The target is a type II toxin-antitoxin system PemK/MazF family toxin from Hymenobacter sp. CCM 8763.

Target sequence: MVVGTLVRSPVPDTTPPKFKFWVIIGFADEGAEMGVVYLNTQPNAFIQRNPVLAALQMPVRHDARNLVDYDCYADCTELKRKSTAAIQQQLADEPAFVRGILEPAELAVLQAALRTSPKISPRDKKRFGIW

Starting nanobody, numbered sequentially along the chain: QVQLQESGGGLVQAGGSLKLSCTASGLTSSIKRMGWFRQIARKKREFVASILVIIGYTNYLDSVKGRFIISRDDAKNTLYLQMNSLKPEDTAVYYCAASLKVKGYRDPEKYDYWGQGTQVTVSS

The two are predicted to dock like this:
Amino acid sequence: MVVGTLVRSPVPDTTPPKFKFWVIIGFADEGAEMGVVYLNTQPNAFIQRNPVLAALQMPVRHDARNLVDYDCYADCTELKRKSTAAIQQQLADEPAFVRGILEPAELAVLQAALRTSPKISPRDKKRFGIW
Amino acid sequence: QVQLQESGGGLVQAGGSLKLSCTASGLTSSIKRMGWFRQIARKKREFVASILVIIGYTNYLDSVKGRFIISRDDAKNTLYLQMNSLKPEDTAVYYCAASLKVKGYRDPEKYDYWGQGTQVTVSS
Repeated sequence: MVVGTLVRSPVPDTTPPKFKFWVIIGFADEGAEMGVVYLNTQPNAFIQRNPVLAALQMPVRHDARNLVDYDCYADCTELKRKSTAAIQQQLADEPAFVRGILEPAELAVLQAALRTSPKISPRDKKRFGIW
Repeated sequence: QVQLQESGGGLVQAGGSLKLSCTASGLTSSIKRMGWFRQIARKKREFVASILVIIGYTNYLDSVKGRFIISRDDAKNTLYLQMNSLKPEDTAVYYCAASLKVKGYRDPEKYDYWGQGTQVTVSS
């Protein structure tokens, strides 16, 4: 199953790129774009001081499935966009970056949190199937 | 250059099952999407199902949802179509197709490579 897939890969959001865990939440534009949620070991101070944003940090715990290497928080305040073609190439080169798939109930928790985020436009929520 | 070869077609009674295979060879690393189309004589090719390579995102013709399952073994460059609960109206020549683009999955003109086709006949 594609939605709910958890990946650990370098991301271009930093220079140099850093490894991050992320989860596929949905697809837009006939699958050409994917919307994802990044995981962090802890929320930053700005998020923690804002009760609305802090409520959108959803735990992803390390367990026997080894989806993550340590307890994380999914940052459901934002939906990051990635090119499907670029990810296809990256995963073709590095298939071990795919860690597994969240259970449906776990995915639903993330989707519900994303629906309430004030930082995600209604248009993006609809485009990626979380409205 | 990509070559596609289908197999697995045949004659089956209504309610039966078939599994089609399509092996891709050649310069396959650029393929972004693969799909199955079907054609009844003198009609346009009809979209049946598609899958994004590696990612595994699928789309289906509404009339086959729940009965047909597209899948792919990326290591073997082999595409499959498991067809269950077959009906006489599923009778067609089935074609494997590959696209260098992610978009346009329903449109046969968006697919760059085609197999020769395999006949599926469903008798009542």

All structures and binding outcomes here are computed predictions, and none has been measured in an assay.

## Mutant 1

What happens when the nanobody changes serine 29 to asparagine, isoleucine 54 to leucine and isoleucine 55 to valine?

Predicted binding is stronger than for the starting design. In CDR2, Leu54 keeps its predecessor's hydrophobic contacts with the target's helical Leu91 and Ala92. The smaller Val55 stays against target Phe27 but trades Gln88 for Met34, while position 29 in CDR1 makes no lasting contact either way.

The nanobody's Lys32 also settles against target Gln88, and its Leu52 against Gly31. A closer fit may explain the gain, though no single substitution can be credited. All three carry forward as the baseline.

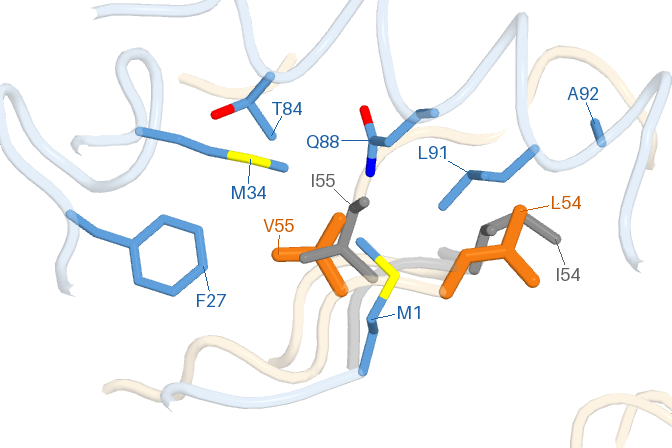
Isoleucine 54 to leucine and isoleucine 55 to valine near target Phe27, Met34 and Leu91, with old side chains gray, new ones orange and target residues blue. In every panel, a dashed line is a polar contact in that particular model; a bond that most other predictions lack is treated as absent in the text.

## Mutant 2

How does the baseline respond to leucine 54 to isoleucine, glycine 56 to aspartate and tyrosine 57 to leucine?

Predicted binding is far weaker, and the nanobody cannot be placed reliably. The baseline's Tyr57 lies against target Phe27, Glu30 and Gly31, a surface leucine may cover poorly. Aspartate also adds charge to a largely hydrophobic loop, but these effects cannot be separated.

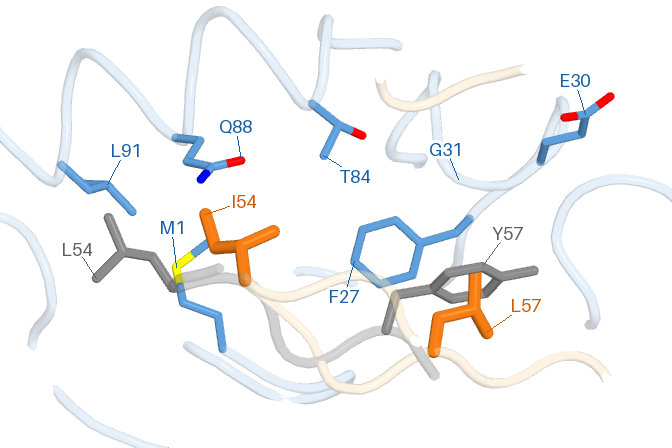
Leucine 54 to isoleucine and tyrosine 57 to leucine near target Phe27, Gly31 and Leu91.

## Mutant 3

What follows from leucine 54 to isoleucine, glycine 56 to histidine and tyrosine 105 to arginine?

The set is predicted to be severely damaging, leaving no dependable binding geometry. Arginine might seem a good partner for target Glu30, but it removes the CDR3 ring that rested there. The two CDR2 substitutions could equally be responsible.

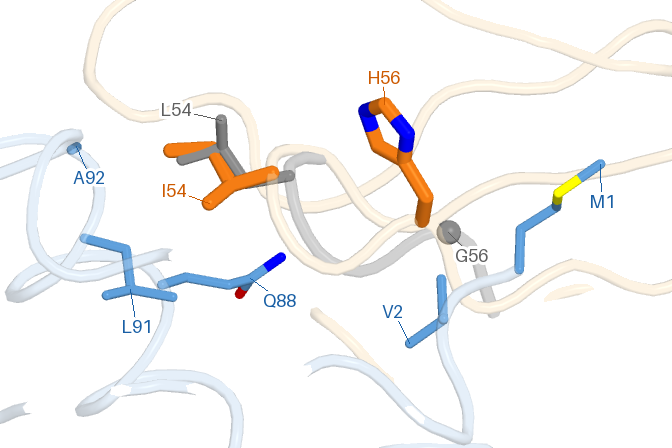
Leucine 54 to isoleucine and glycine 56 to histidine near target Met1, Val2 and Leu91.

## Mutant 4

What does valine 102 to isoleucine do on its own?

It is predicted to be tolerated, with binding essentially unchanged. This CDR3 valine touches target Ala32 and Ala85, and the longer isoleucine also reaches Gly31 and Thr84. The nanobody's Val55 gains a backbone hydrogen bond with target Met1. The added contacts bring no clear benefit, so the baseline keeps valine.

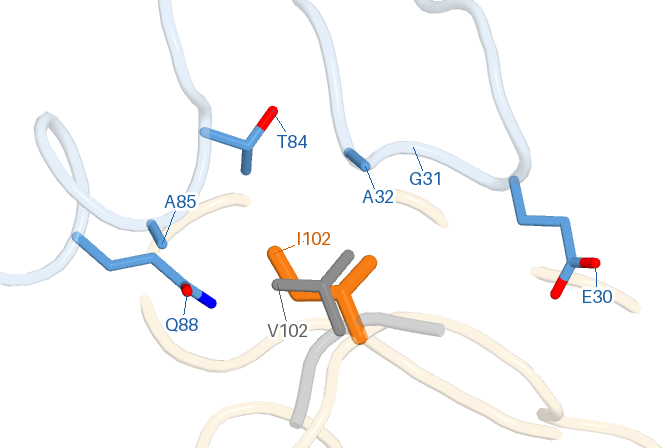
Valine 102 to isoleucine among target Gly31, Ala32, Thr84 and Ala85.

## Mutant 5

How do lysine 32 to glutamate, arginine 33 to serine and glycine 104 to lysine affect the complex?

They are predicted to destabilize it greatly, and its arrangement becomes uncertain. In the baseline, Lys32 bonds through its backbone to target Gln88, Arg33 bonds to the backbone of target Glu30, and Gly104 uses its own backbone to bond to Glu30. Removing positive charge from CDR1 near an acidic loop may hurt, as may replacing a flexible glycine.

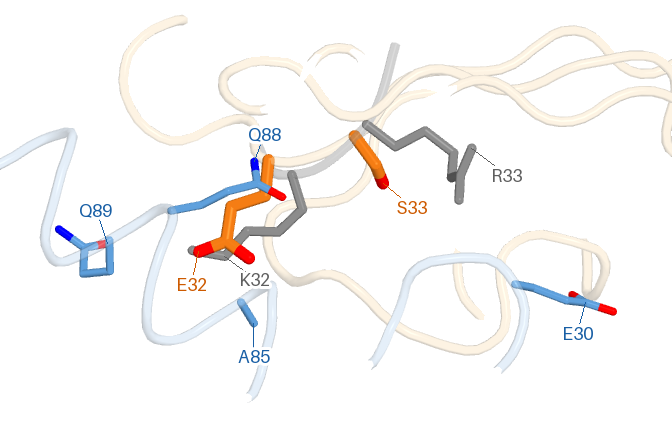
Lysine 32 to glutamate and arginine 33 to serine near target Glu30 and Gln88.

## Mutant 6

What comes of leucine 54 to valine, valine 55 to isoleucine and tyrosine 105 to phenylalanine?

These substitutions are predicted to impair binding sharply, with no trustworthy placement. Valine may fall short of target Leu91 and Ala92, and phenylalanine lacks tyrosine's hydroxyl near target Glu30. Still, the old contacts do not readily explain so large a loss from such conservative changes.

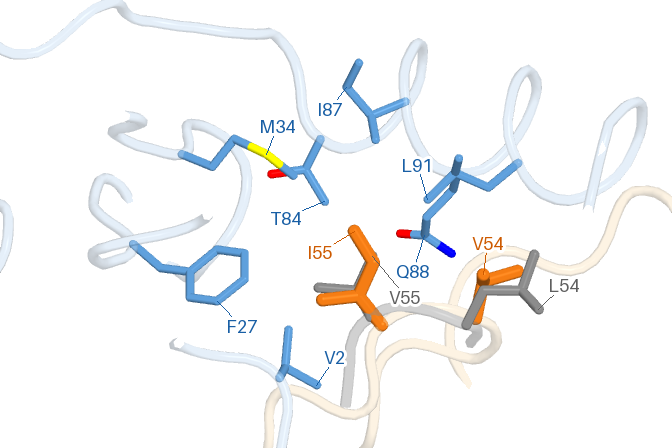
Leucine 54 to valine and valine 55 to isoleucine near target Phe27, Met34 and Leu91.

## Mutant 7

What is the effect of leucine 52 to arginine, leucine 54 to tyrosine and valine 55 to isoleucine?

Predicted binding falls steeply, and no convincing complex forms. All three enlarge CDR2 side chains that already touch the target, including Leu52 against target Gly31. Crowding is a plausible cause.

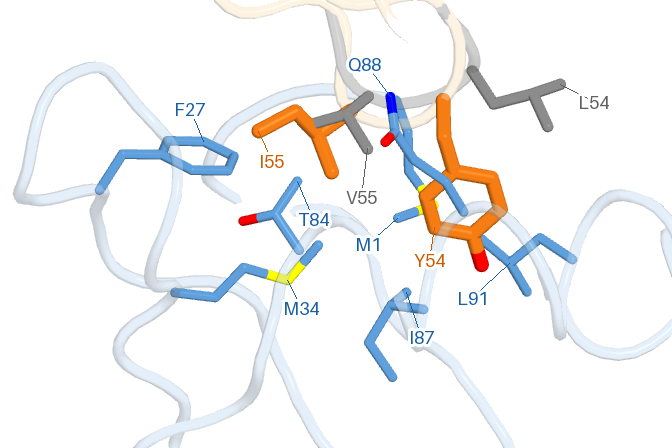
Leucine 54 to tyrosine and valine 55 to isoleucine, laid onto the baseline's pose near target Phe27, Gln88 and Leu91.

## Mutant 8

How does the design fare with lysine 32 to tyrosine, leucine 52 to glycine and leucine 54 to isoleucine?

The combination is predicted to be highly damaging, and the nanobody's position is unresolved. Glycine removes the side chain that met target Gly31, while tyrosine puts a rigid ring where lysine lay along target Gln88. Either could loosen the fit, as could the altered branching at 54.

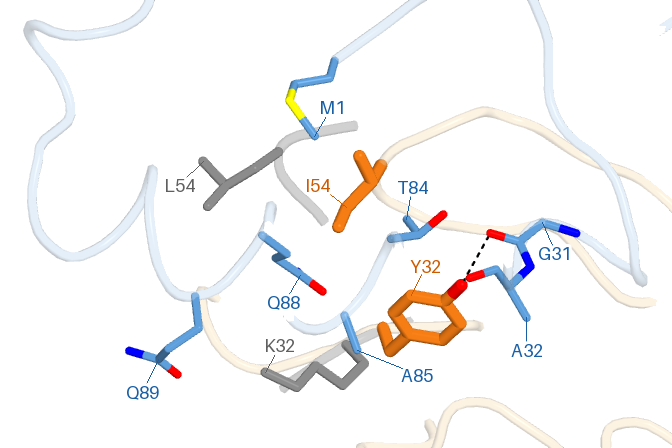
Lysine 32 to tyrosine and leucine 54 to isoleucine near target Ala85 and Gln88.

## Mutant 9

What results from arginine 33 to tyrosine, glycine 56 to proline and valine 102 to isoleucine?

Predicted binding is much weaker, without a reliable orientation. Ile102 was tolerated alone, so suspicion falls on the other two. Tyrosine removes the arginine that bonded to target Glu30, and proline restricts the CDR2 backbone and cannot donate a hydrogen bond.

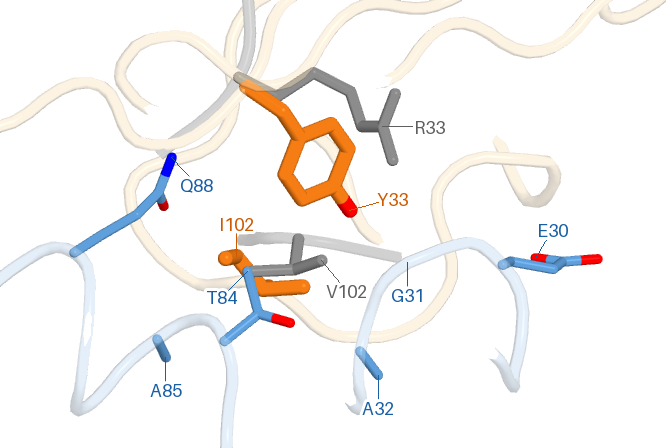
Arginine 33 to tyrosine and valine 102 to isoleucine near target Glu30, Ala32 and Ala85.

## Mutant 10

What do lysine 32 to phenylalanine, valine 55 to leucine and valine 102 to phenylalanine do together?

They are predicted to destabilize the complex severely, leaving its structure in doubt. The baseline's Lys32 and Val102 both meet the target helix, at Gln88 and Ala85, where two rings may not fit. Leucine also adds bulk beside target Phe27 and Met34.

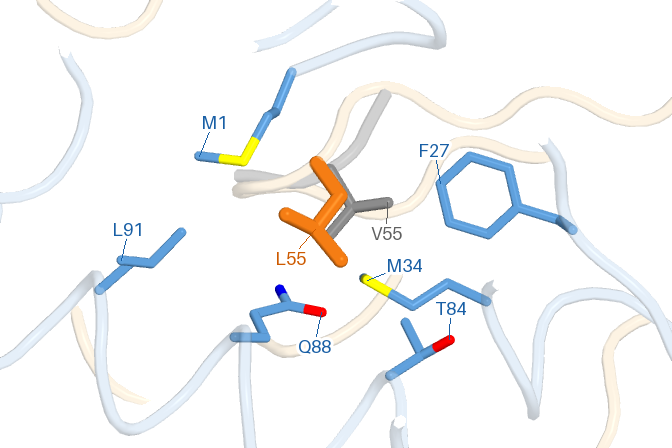
Valine 55 to leucine near target Phe27 and Met34.

## Mutant 11

How is binding affected by leucine 54 to methionine, lysine 103 to tyrosine and glycine 104 to histidine?

It is predicted to be greatly impaired, and no credible placement emerges. The baseline's Lys103 lies along target Asp29, Glu30 and Ala32 and forms a salt bridge with Asp29, which neutral tyrosine cannot replace. That loss probably matters, although the other substitutions may contribute.

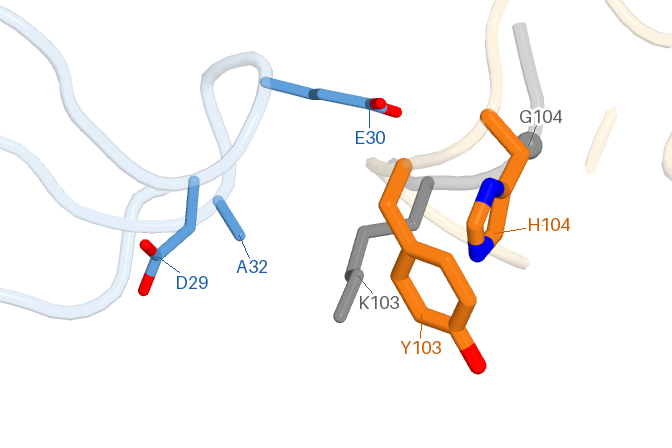
Lysine 103 to tyrosine and glycine 104 to histidine beside target Asp29, Glu30 and Ala32.

## Mutant 12

What happens with lysine 32 to tyrosine alone?

This single substitution is predicted to be very damaging, with no well-defined complex. Lysine's hydrogen bond to target Gln88 uses the backbone, which tyrosine also has, so the cause probably lies in the side chain's shape or charge. This change could by itself account for the outcome of mutant 8.

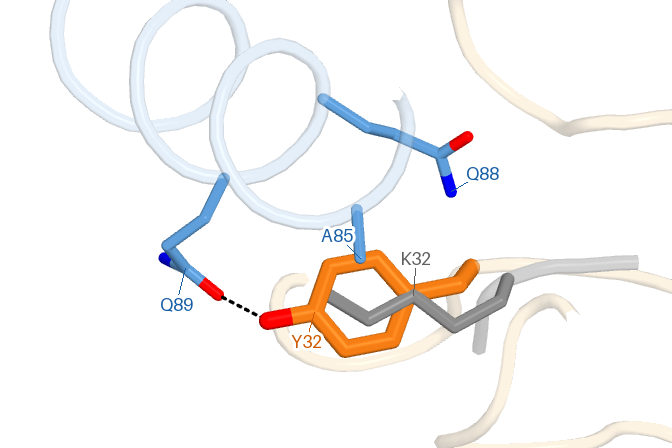
Lysine 32 to tyrosine beside target Ala85, Gln88 and Gln89.

## Mutant 13

What does tyrosine 105 to aspartate do?

Predicted binding is weaker. Tyrosine rested against target Glu30, whereas aspartate puts a negative charge close to that glutamate. Repulsion and the lost ring contact are the likely reasons.

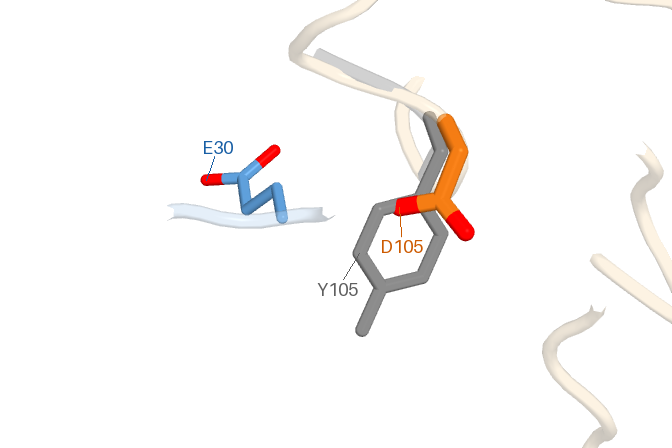
Tyrosine 105 to aspartate beside target Glu30.

## Mutant 14

Where do lysine 32 to tyrosine, tyrosine 57 to phenylalanine and valine 102 to asparagine leave the design?

They are predicted to impair binding heavily, and the docking is unreliable. Tyr32 did as much alone. We therefore learn little about losing the Tyr57 hydroxyl near target Glu30, or placing polar asparagine against target Ala32 and Ala85.

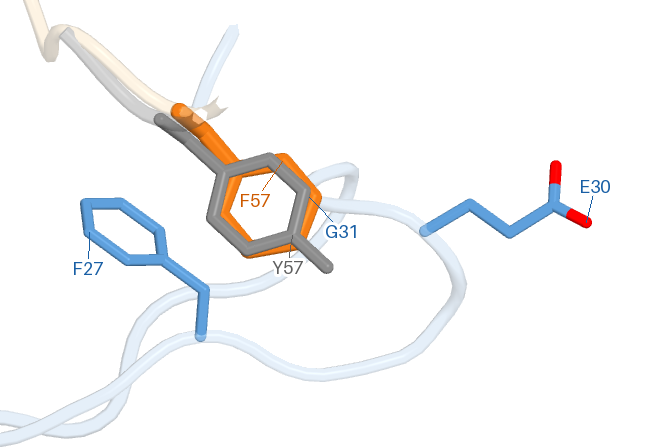
Tyrosine 57 to phenylalanine near target Phe27, Glu30 and Gly31.

## Mutant 15

What is the effect of glycine 56 to valine?

It is predicted to be strongly advantageous. Glycine made no lasting contact, but valine nestles against target Val2 and forms a backbone-to-backbone hydrogen bond with Met1. The nanobody's Leu54 also gains contact with target Gln88, while its Arg33 loses the bond to Glu30.

Valine favors an extended backbone, which may help CDR2 pair with the target's N-terminus while burying hydrophobic surface. Aspartate, histidine and proline may suit this less well, though they were tried only in combinations. This mutant becomes the baseline.

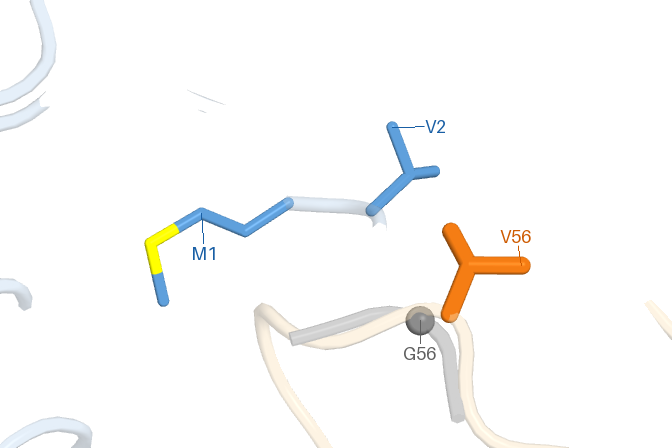
Glycine 56 to valine beside target Met1 and Val2.

## Mutant 16

How does this baseline respond to valine 53 to glycine, glycine 104 to arginine and tyrosine 105 to valine?

Predicted binding is far weaker, with no dependable placement. The backbones of Val53 and Gly104 bonded to target Gln88 and Glu30, respectively. Loosening one loop and crowding the other could disturb both bonds, and valine removes the ring against Glu30.

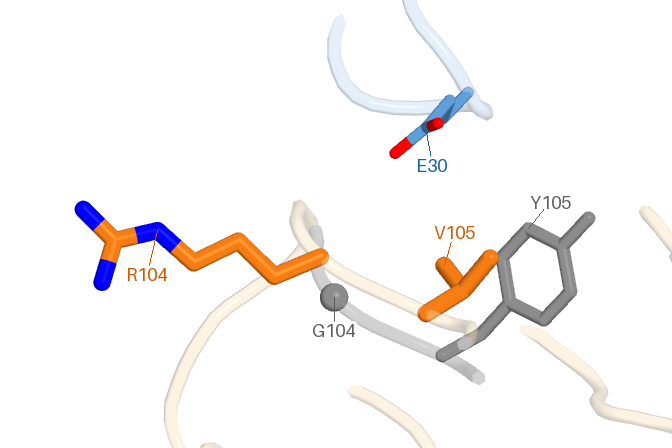
Glycine 104 to arginine and tyrosine 105 to valine near target Glu30.

## Mutant 17

What follows from tyrosine 57 to isoleucine?

The substitution is predicted to destabilize the complex. Isoleucine still touches target Phe27 but no longer reaches Glu30 or Gly31, and the nanobody's Leu54 loses contact with target Ala92. Hydrophobicity alone apparently cannot replace the ring's reach, so tyrosine stays.

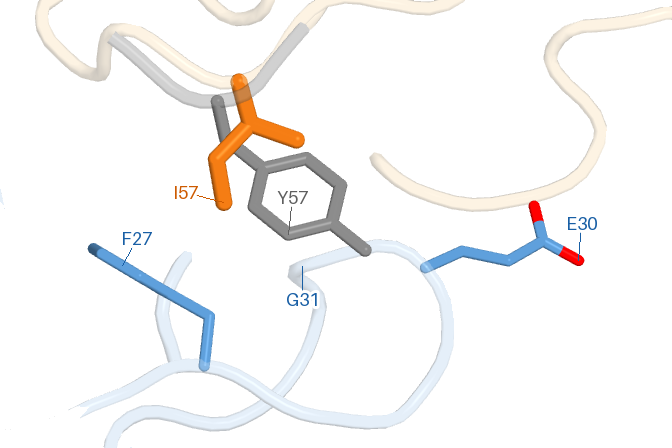
Tyrosine 57 to isoleucine near target Phe27, Glu30 and Gly31.

## What the target wants

The best design is mutant 15, with a confidently modelled interface and far stronger predicted binding than the start. It carries serine 29 to asparagine, isoleucine 54 to leucine, isoleucine 55 to valine and glycine 56 to valine.

Final sequence: QVQLQESGGGLVQAGGSLKLSCTASGLTNSIKRMGWFRQIARKKREFVASILVLVVYTNYLDSVKGRFIISRDDAKNTLYLQMNSLKPEDTAVYYCAASLKVKGYRDPEKYDYWGQGTQVTVSS

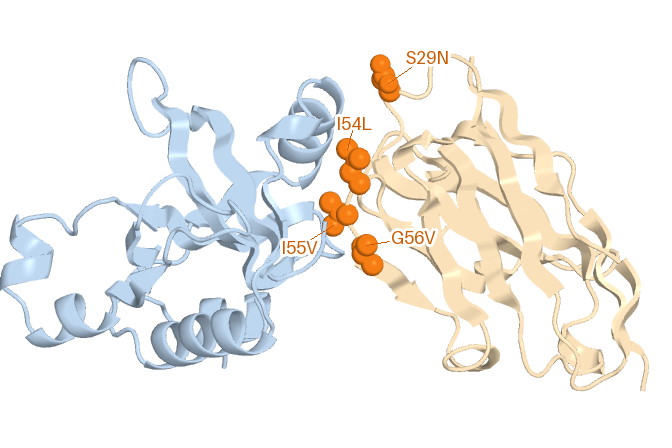
The final complex, with the target pale blue, the nanobody pale orange and side chains that differ from the start as orange spheres.

The predictions favor a hydrophobic CDR2 with modest aliphatic side chains: Leu52 against target Gly31, Leu54 against Gln88, Leu91 and Ala92, Val55 against Phe27, and Val56 against Val2. Backbone bonds join nanobody positions 54 and 56 to target Met1, and positions 32 and 53 to Gln88. Val56 is the clearest individual gain, and single substitutions also support keeping Lys32 along the target helix and Tyr57 across target Phe27, Glu30 and Gly31.

In CDR3, the predictions favor valine or isoleucine at 102 and Tyr105 against target Glu30. They also suggest keeping Lys103 for its salt bridge with target Asp29, and Gly104 for its backbone bond, though both were changed only in combinations.

They argue against tyrosine at nanobody position 32, isoleucine at 57 and negative charge at 105. More tentatively, they discourage enlarging several contacting side chains at once.